# Substitutions in a minibinder against an Achromobacter pentapeptide repeat protein

The target is a pentapeptide repeat-containing protein from Achromobacter.

Target sequence: MITLRYQTGELFTVNLNSLIGANFRNANFHRIIFDEMNLRDADFSGAILRNAGFVGAEISGAKMQDASLMNAYFMGAKMLGAKLNNAILVGADFTGADLTGATCFNANARFSCFHRAKIVGADMRVENAEQAQWVDATYDAKTLWPMGFDPEKYGAIQI

Starting binder sequence: MGKELAENGNVEEVSYDKFLGLIKENRGKEIEAVLASNDGKRYVYAKIDDKVYRADLKELPASEEAAEDIVENLKRYGAKASIDPSYDAKIV

Co-folded model of the target and the binder:
Amino acid sequence: MITLRYQTGELFTVNLNSLIGANFRNANFHRIIFDEMNLRDADFSGAILRNAGFVGAEISGAKMQDASLMNAYFMGAKMLGAKLNNAILVGADFTGADLTGATCFNANARFSCFHRAKIVGADMRVENAEQAQWVDATYDAKTLWPMGFDPEKYGAIQI
Amino acid sequence: MGKELAENGNVEEVSYDKFLGLIKENRGKEIEAVLASNDGKRYVYAKIDDKVYRADLKELPASEEAAEDIVENLKRYGAKASIDPSYDAKIV
Repeated sequence: MITLRYQTGELFTVNLNSLIGANFRNANFHRIIFDEMNLRDADFSGAILRNAGFVGAEISGAKMQDASLMNAYFMGAKMLGAKLNNAILVGADFTGADLTGATCFNANARFSCFHRAKIVGADMRVENAEQAQWVDATYDAKTLWPMGFDPEKYGAIQI
Repeated sequence: MGKELAENGNVEEVSYDKFLGLIKENRGKEIEAVLASNDGKRYVYAKIDDKVYRADLKELPASEEAAEDIVENLKRYGAKASIDPSYDAKIV
């Protein structure tokens, strides 16, 4: 039994021994707190996760395709290989997150923050990249960027 | 809600992403932020030190739930955030 908490203080108990690989497709988790939890390979495809917390969470391999992640908090999260294609990332905060190998194709990154994020080998062909923050984000030759976007102009660092 | 600072010519308008950056960079200071409507537009205001900033919210969803999400987001970054009675969440 795992008890989850919403930002409002409301509790939600799941009858699971682990959140690893959990099926949360299309769940309504508006403002839920997953901070510091292990959600490796969990499936949030299509979920509502506006203002949800993932601070310091282990979410490597998680499926978040088509999720609504407006204002979600990913500060310091481990997100290796996470799948965020077509997600709404408006205002989401990835400061210091490890997005190595993540895919964010066609995600809407307007007002999002990737300060100090590791985006090595990631597919960062997001929409509205010029309205996101990239200072000290680290990328390499395998990182994919939107056509015409110059990450070094926005303070990202190639390694 | 009586946060009434920028009477006019002392307000710097910035993009919403810059507004959020200013809140985050000044974490630890006492920052009041207020959602308010003015001249048919939805804005968020914040006073940092002696300067008032505002950002147009036109590119964010126009709903009461979205306004509450913005308030909670700003609180997460340490601001004392609120919604002024003038705020019209239905302005697109």

All structures here, and all verdicts on whether a substitution helps, hurts or leaves binding alone, are computed rather than measured.

## Helix 2 and the target's H30, R31 and R50

The first variant, D69H, scores far below the starting design. In binder helix 2, D69 forms salt bridges with target R31 and R50 and hydrogen bonds with target H30 and N51, the latter through backbone. With histidine there, the binder cannot be placed reliably. A bulkier, mostly neutral ring is probably a poor replacement for a carboxylate between two arginines.

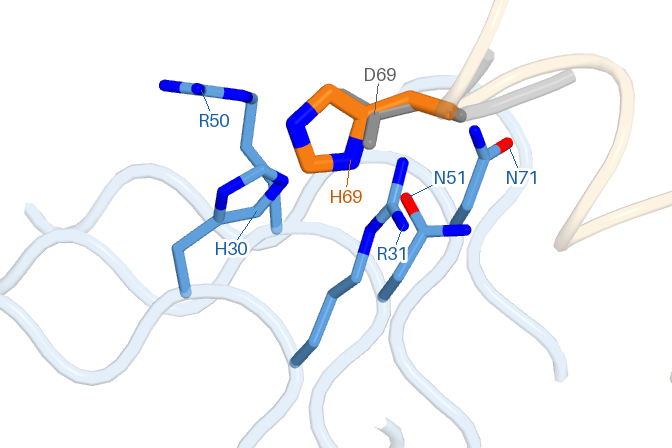
D69H laid onto the earlier pose, with the old side chain gray, the new one orange, and target residues including H30, R31 and R50 blue. The close-ups each come from a single predicted structure, whose polar contacts are dashed; the text follows the consensus of the predictions, so the two can differ.

Pairing E68Q with D69H also gives a much poorer predicted binder. Binder E68 originally has a backbone hydrogen bond with target R31, but the variant has no dependable binding geometry. Neutralizing this neighbor does not rescue the histidine, and its own effect is hidden.

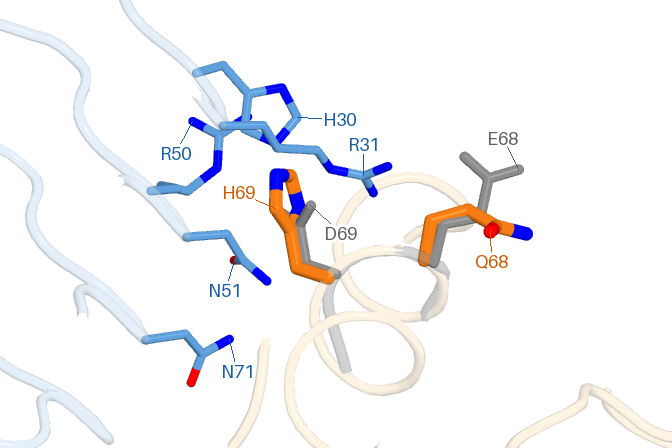
E68Q and D69H laid onto the earlier pose, near target H30, R31 and R50.

E65P is predicted to weaken binding sharply. Binder E65 rests against target H30 and pairs with target R50, whereas the proline variant finds no convincing fit. Proline lacks a backbone amide hydrogen and restricts the chain, so the cause may be distortion of helix 2 more than the missing contacts.

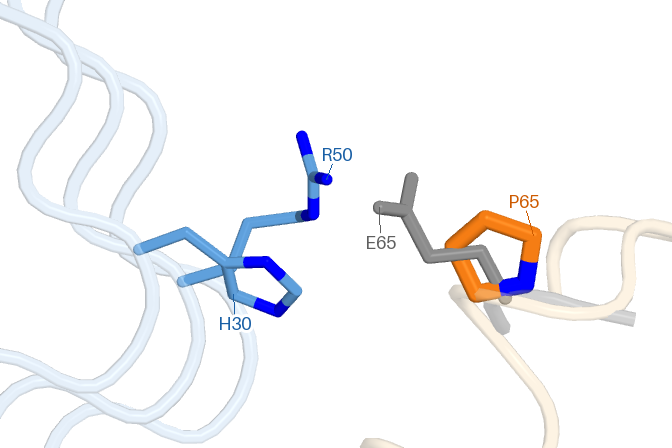
E65P beside target H30 and R50.

## Contacts around the target's F111 and D93

Together, Y16V, L60K, I70T and Y77H score far below the start. Binder Y16 in helix 1 and L60 in a loop both lie against target F111. In helix 2, I70 grazes target N71 and Y77 hydrogen bonds to target D93. The new complex is too uncertain to read. Loss of hydrophobic cover for target F111 is plausible, but no single substitution can be blamed.

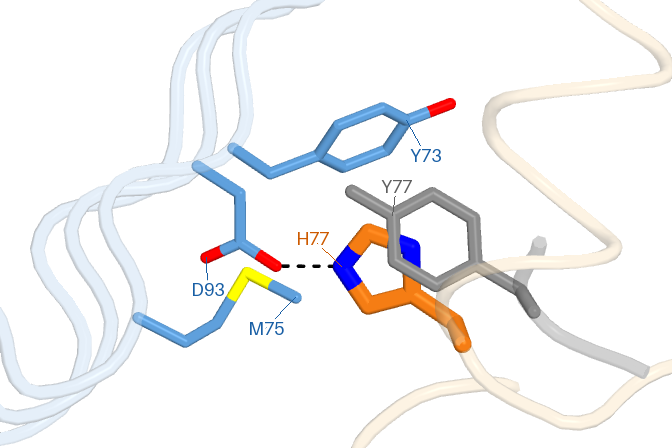
Y77H with target Y73, M75 and D93.

Y16F alone makes a far poorer predicted binder, with no trustworthy placement. Phenylalanine keeps the ring that meets target F111 and removes only the hydroxyl. That hydroxyl has no identified partner on the target, so the contacts do not explain the drop.

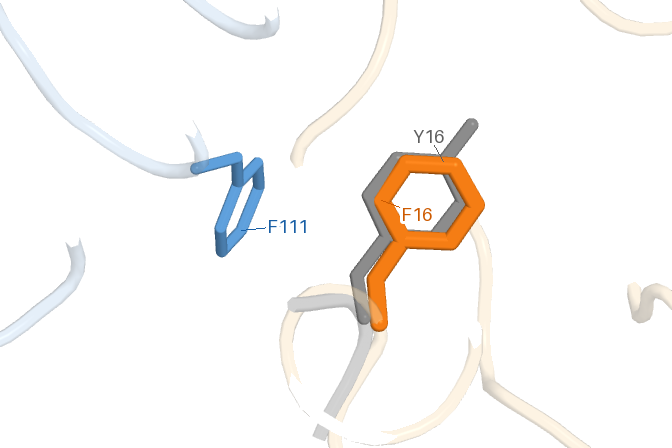
Y16F next to target F111.

K24R scores above the start and becomes the running best. From helix 1, the lysine makes a salt bridge with target D93. Arginine keeps it, adds a hydrogen bond to the backbone of target G91 and leans against target C113. Its broad guanidinium group can donate hydrogen bonds in several directions, which likely lets it serve the carboxylate and the backbone at once.

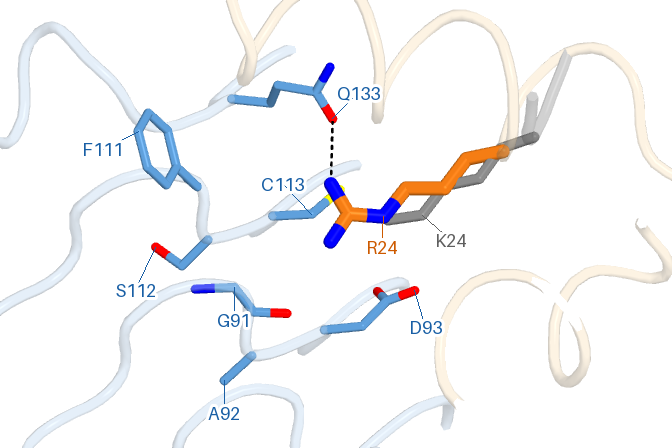
K24R among target residues including G91, D93 and C113.

## The target's Y73 and the sites on either side

With E72I and R76I added, predicted binding is about unchanged, so neither is kept. In the running best, binder E72 touches target Q7 and hydrogen bonds to target N51 and Y73, while binder R76 pairs with target D35 and lies against target Y73. Afterward, I72 contacts target Q7 and R31, I76 still meets target Y73, and binder E68 trades its backbone hydrogen bond with target R31 for a salt bridge. The lost polar contacts appear replaceable.

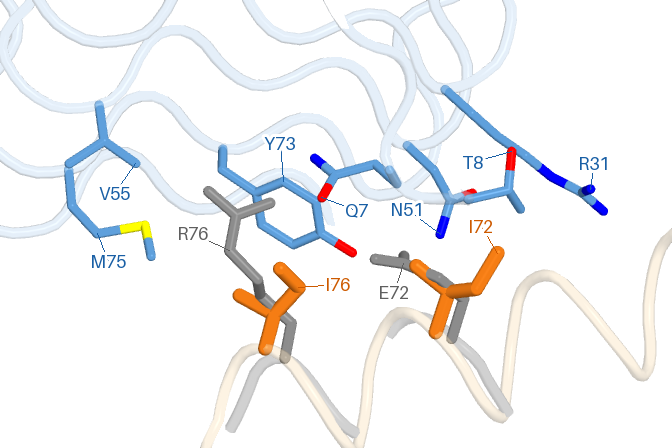
E72I and R76I with target residues including Q7, R31, N51 and Y73.

R24Y with D69S is predicted to weaken binding greatly. Binder R24 can no longer contribute its salt bridge to target D93, nor binder D69 its bridges to target R31 and R50, and no clear arrangement emerges. Both replacements offer hydroxyls, which presumably cannot stand in for full charges.

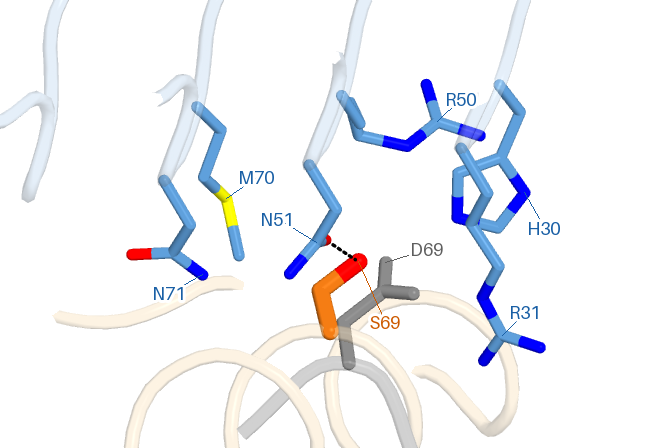
D69S near target H30, R31, R50 and N51.

The combination of R24L, P61R, D69I and Y77E scores far below the running best. Its position on the target is unresolved. Binder residues 24 and 69 exchange their salt-bridging groups for hydrocarbon, and the loop loses the proline that touches target M70. Binder E77 would also bring negative charge toward target D93, where tyrosine made a hydrogen bond. Any of these could contribute.

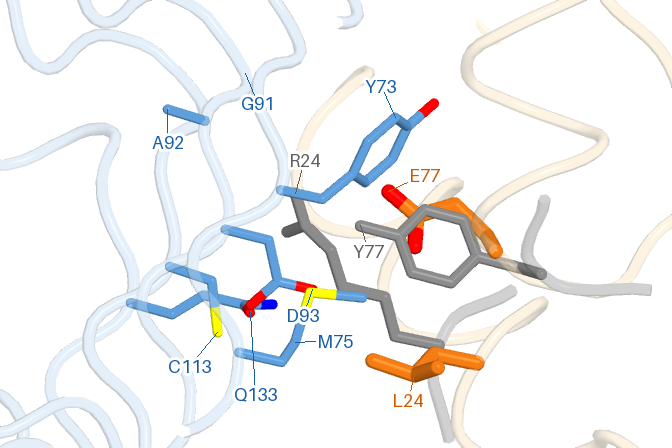
R24L and Y77E laid onto the earlier pose, near target Y73, G91, D93 and C113.

V11G plus R76Y gives a better predicted binder, and both join K24R in the running best. Binder loop position 11 has no lasting contact with the target before or after. Y76 gives up the salt bridge to target D35 but spans target Y73 and M75. Elsewhere, binder Y77 now meets target Y73, and binder D17 gains a backbone hydrogen bond with target Q133. An aromatic ring plausibly suits this tyrosine and methionine surface, although an indirect effect of the glycine cannot be excluded.

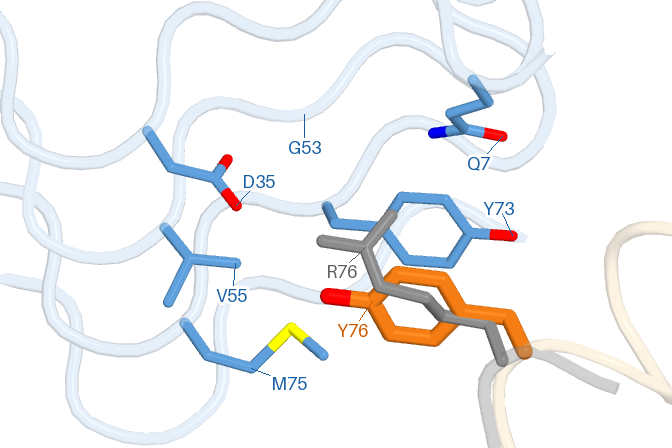
R76Y with target residues including D35, Y73 and M75.

Y16W and N73Q together score below the running best. Binder W16 still contacts target F111. In helix 2, N73 touches target N71 and hydrogen bonds to target Y73; the longer Q73 touches both but moves its hydrogen bond to target N71. The hydrogen bonds from binder D17 to target Q133 and binder E59 to target Q131 also disappear, so the larger side chains may nudge the binder out of register.

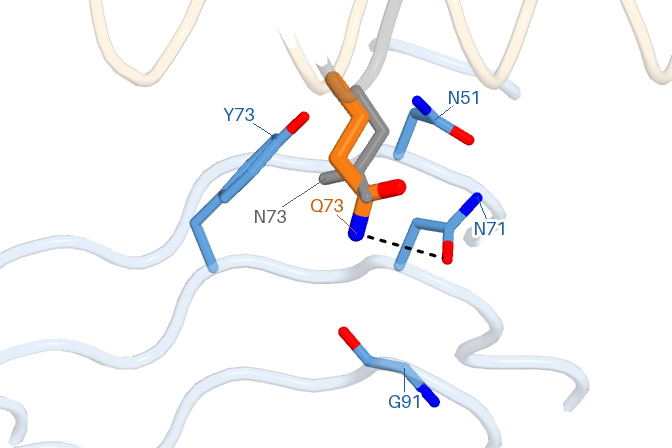
N73Q beside target N51, N71, Y73 and G91.

D69K combined with Y76S is a much poorer predicted binder, and the model cannot settle on a complex. Lysine would put positive charge beside target R31 and R50, where aspartate had paired with both. Serine is probably too small to cover target Y73 and M75 as the ring did.

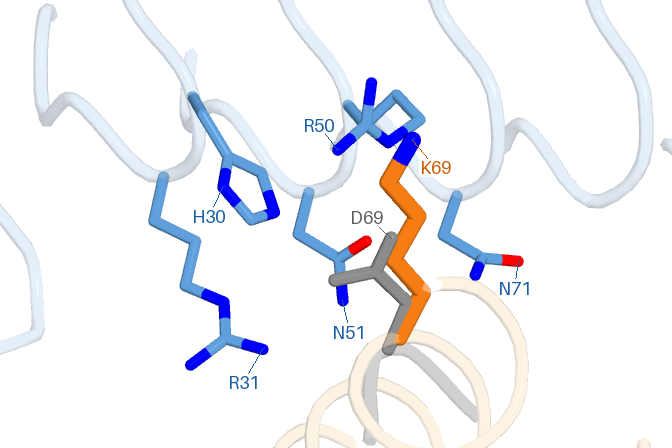
D69K laid onto the earlier pose, near target H30, R31 and R50.

D17W and Y77F are jointly predicted to weaken binding severely, leaving the new contacts unknown. Binder D17 sits against target F111 and has a backbone hydrogen bond with target Q133, and tryptophan may be too bulky there. Binder F77 keeps the ring that meets target Y73 but lacks the hydroxyl for bonding to target D93.

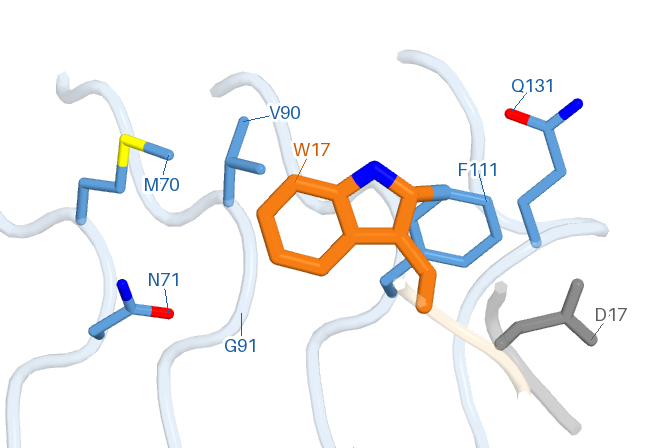
D17W with target residues including V90, F111 and Q131.

The variant carrying R24Y and Y76L scores far below the running best. It has no reliable docked arrangement even though binder D69 is intact. Tyrosine cannot reproduce arginine's salt bridge to target D93, and leucine offers target Y73 and M75 less flat surface than a ring. Since isoleucine at 76 was tolerated in another background, R24Y is the likelier cause.

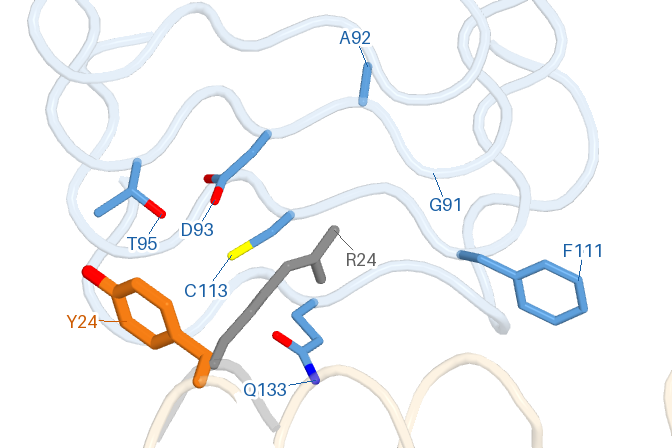
R24Y laid onto the earlier pose, near target G91, D93 and C113.

## Helix 2 along the target's N51 and N71

N73M scores about level with the running best and is not carried forward. Methionine gives up the asparagine's hydrogen bond to target Y73 but lies against both target N71 and Y73. Nonpolar contact may compensate here. Binder E59 also loses its hydrogen bond to target Q131, which suggests that bond matters little.

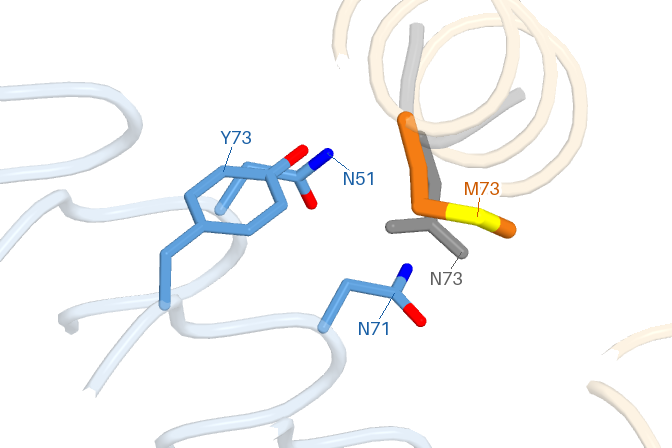
N73M with target N51, N71 and Y73.

D69T is predicted to weaken binding by a wide margin. Threonine retains the backbone hydrogen bond with target N51 and touches target M70 and N71, but loses the hydrogen bond to target H30 and the salt bridges to target R31 and R50. Binder P61 also leaves target M70. A new salt bridge from binder E72 to target R31 does not make up the difference, suggesting that the exact placement of the negative charge matters.

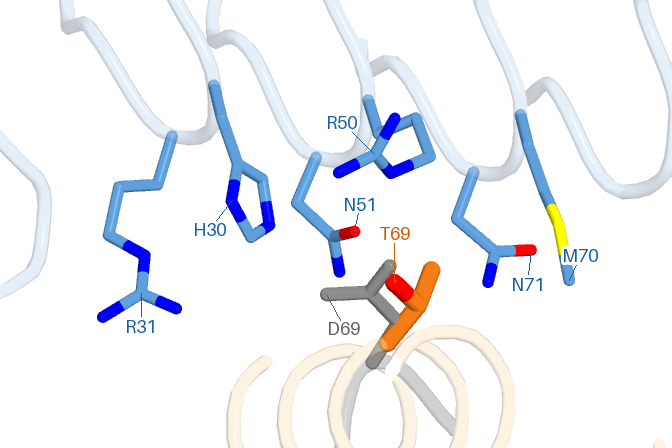
D69T among target H30, R31, R50, N51, M70 and N71.

## The surfaces around the target's F111 and V55

D17L, L20I, E65D and Y76W together make a better predicted binder, and all four enter the running best. In helix 1, L17 exchanges aspartate's backbone hydrogen bond for broader contact across target F111, Q131, A132 and Q133, while I20, like the leucine before it, only brushes the target. In helix 2, W76 keeps target Y73 and M75 and extends to target V55, but the shorter D65 loses the salt bridge to target R50. Binder R24 gains a hydrogen bond to target Q133. Wider nonpolar coverage at 17 and 76 is a reasonable explanation, though neither is tested alone.

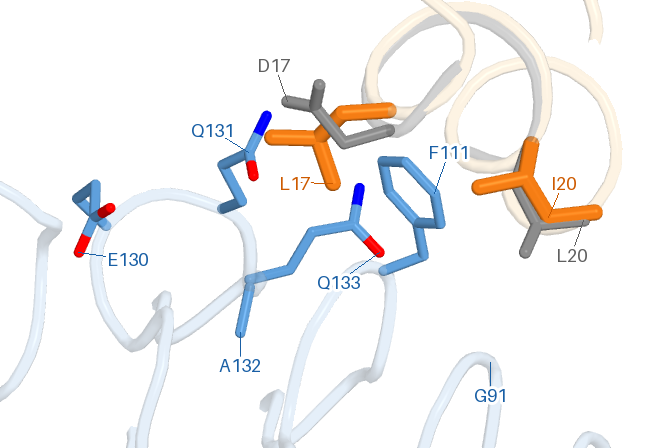
D17L and L20I with target residues including F111, Q131, A132 and Q133.

I20W with W76V scores far below that running best. Binder V76 reaches only target Y73, giving up target V55 and M75. Despite its size, binder W20 makes no persistent contact where isoleucine had grazed target F111. Binder L60 and P61 also come away from target F111 and M70, respectively. Reduced coverage at 76, crowding at 20, or both could be responsible.

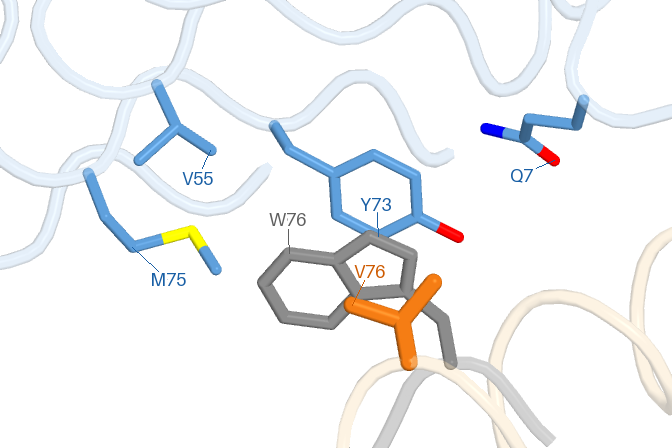
W76V beside target Q7, V55, Y73 and M75.

## The interface as a whole

The best design overall carries V11G, D17L, L20I, K24R, E65D and R76W. It scores far above the start, and its interface is predicted with confidence.

Final binder sequence: MGKELAENGNGEEVSYLKFIGLIRENRGKEIEAVLASNDGKRYVYAKIDDKVYRADLKELPASEDAAEDIVENLKWYGAKASIDPSYDAKIV

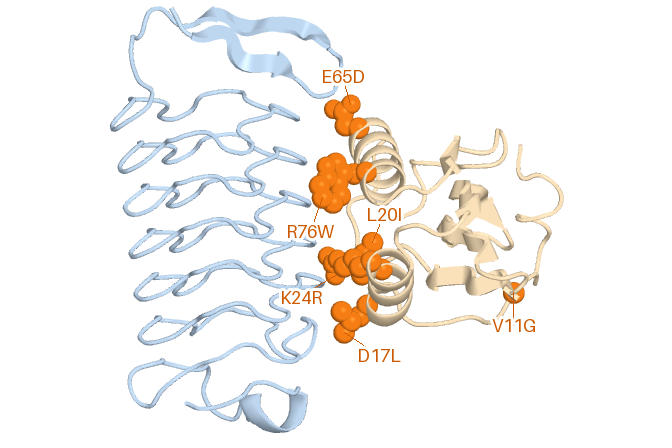
The final complex, with the target pale blue, the binder pale orange and the side chains that differ from the start as orange spheres.

The predictions favor two charged anchors on the binder: aspartate at 69, facing target H30, R31 and R50, and arginine at 24, engaging target D93 and the nearby backbone. Every variant that replaces either one scores far lower, although R24 is only ever replaced alongside other substitutions.

Around these anchors, the favored surface is largely nonpolar. Combined substitutions point to a large aromatic at binder 76 over target V55, Y73 and M75, and to leucine at binder 17, joining binder Y16 and L60 around target F111. The best design also keeps binder Y77 bonded to target D93 and binder E59 paired with target R110. Binder positions 72 and 73 seem to allow some nonpolar replacements, and the salt bridge from 65 appears dispensable.

The predictions argue against removing or reversing the charge at 69, putting proline at 65, and replacing the tyrosine at 16, even with phenylalanine. Tryptophan at 17 or 20 and small side chains at 76 also look unfavorable, though that evidence comes only from paired substitutions.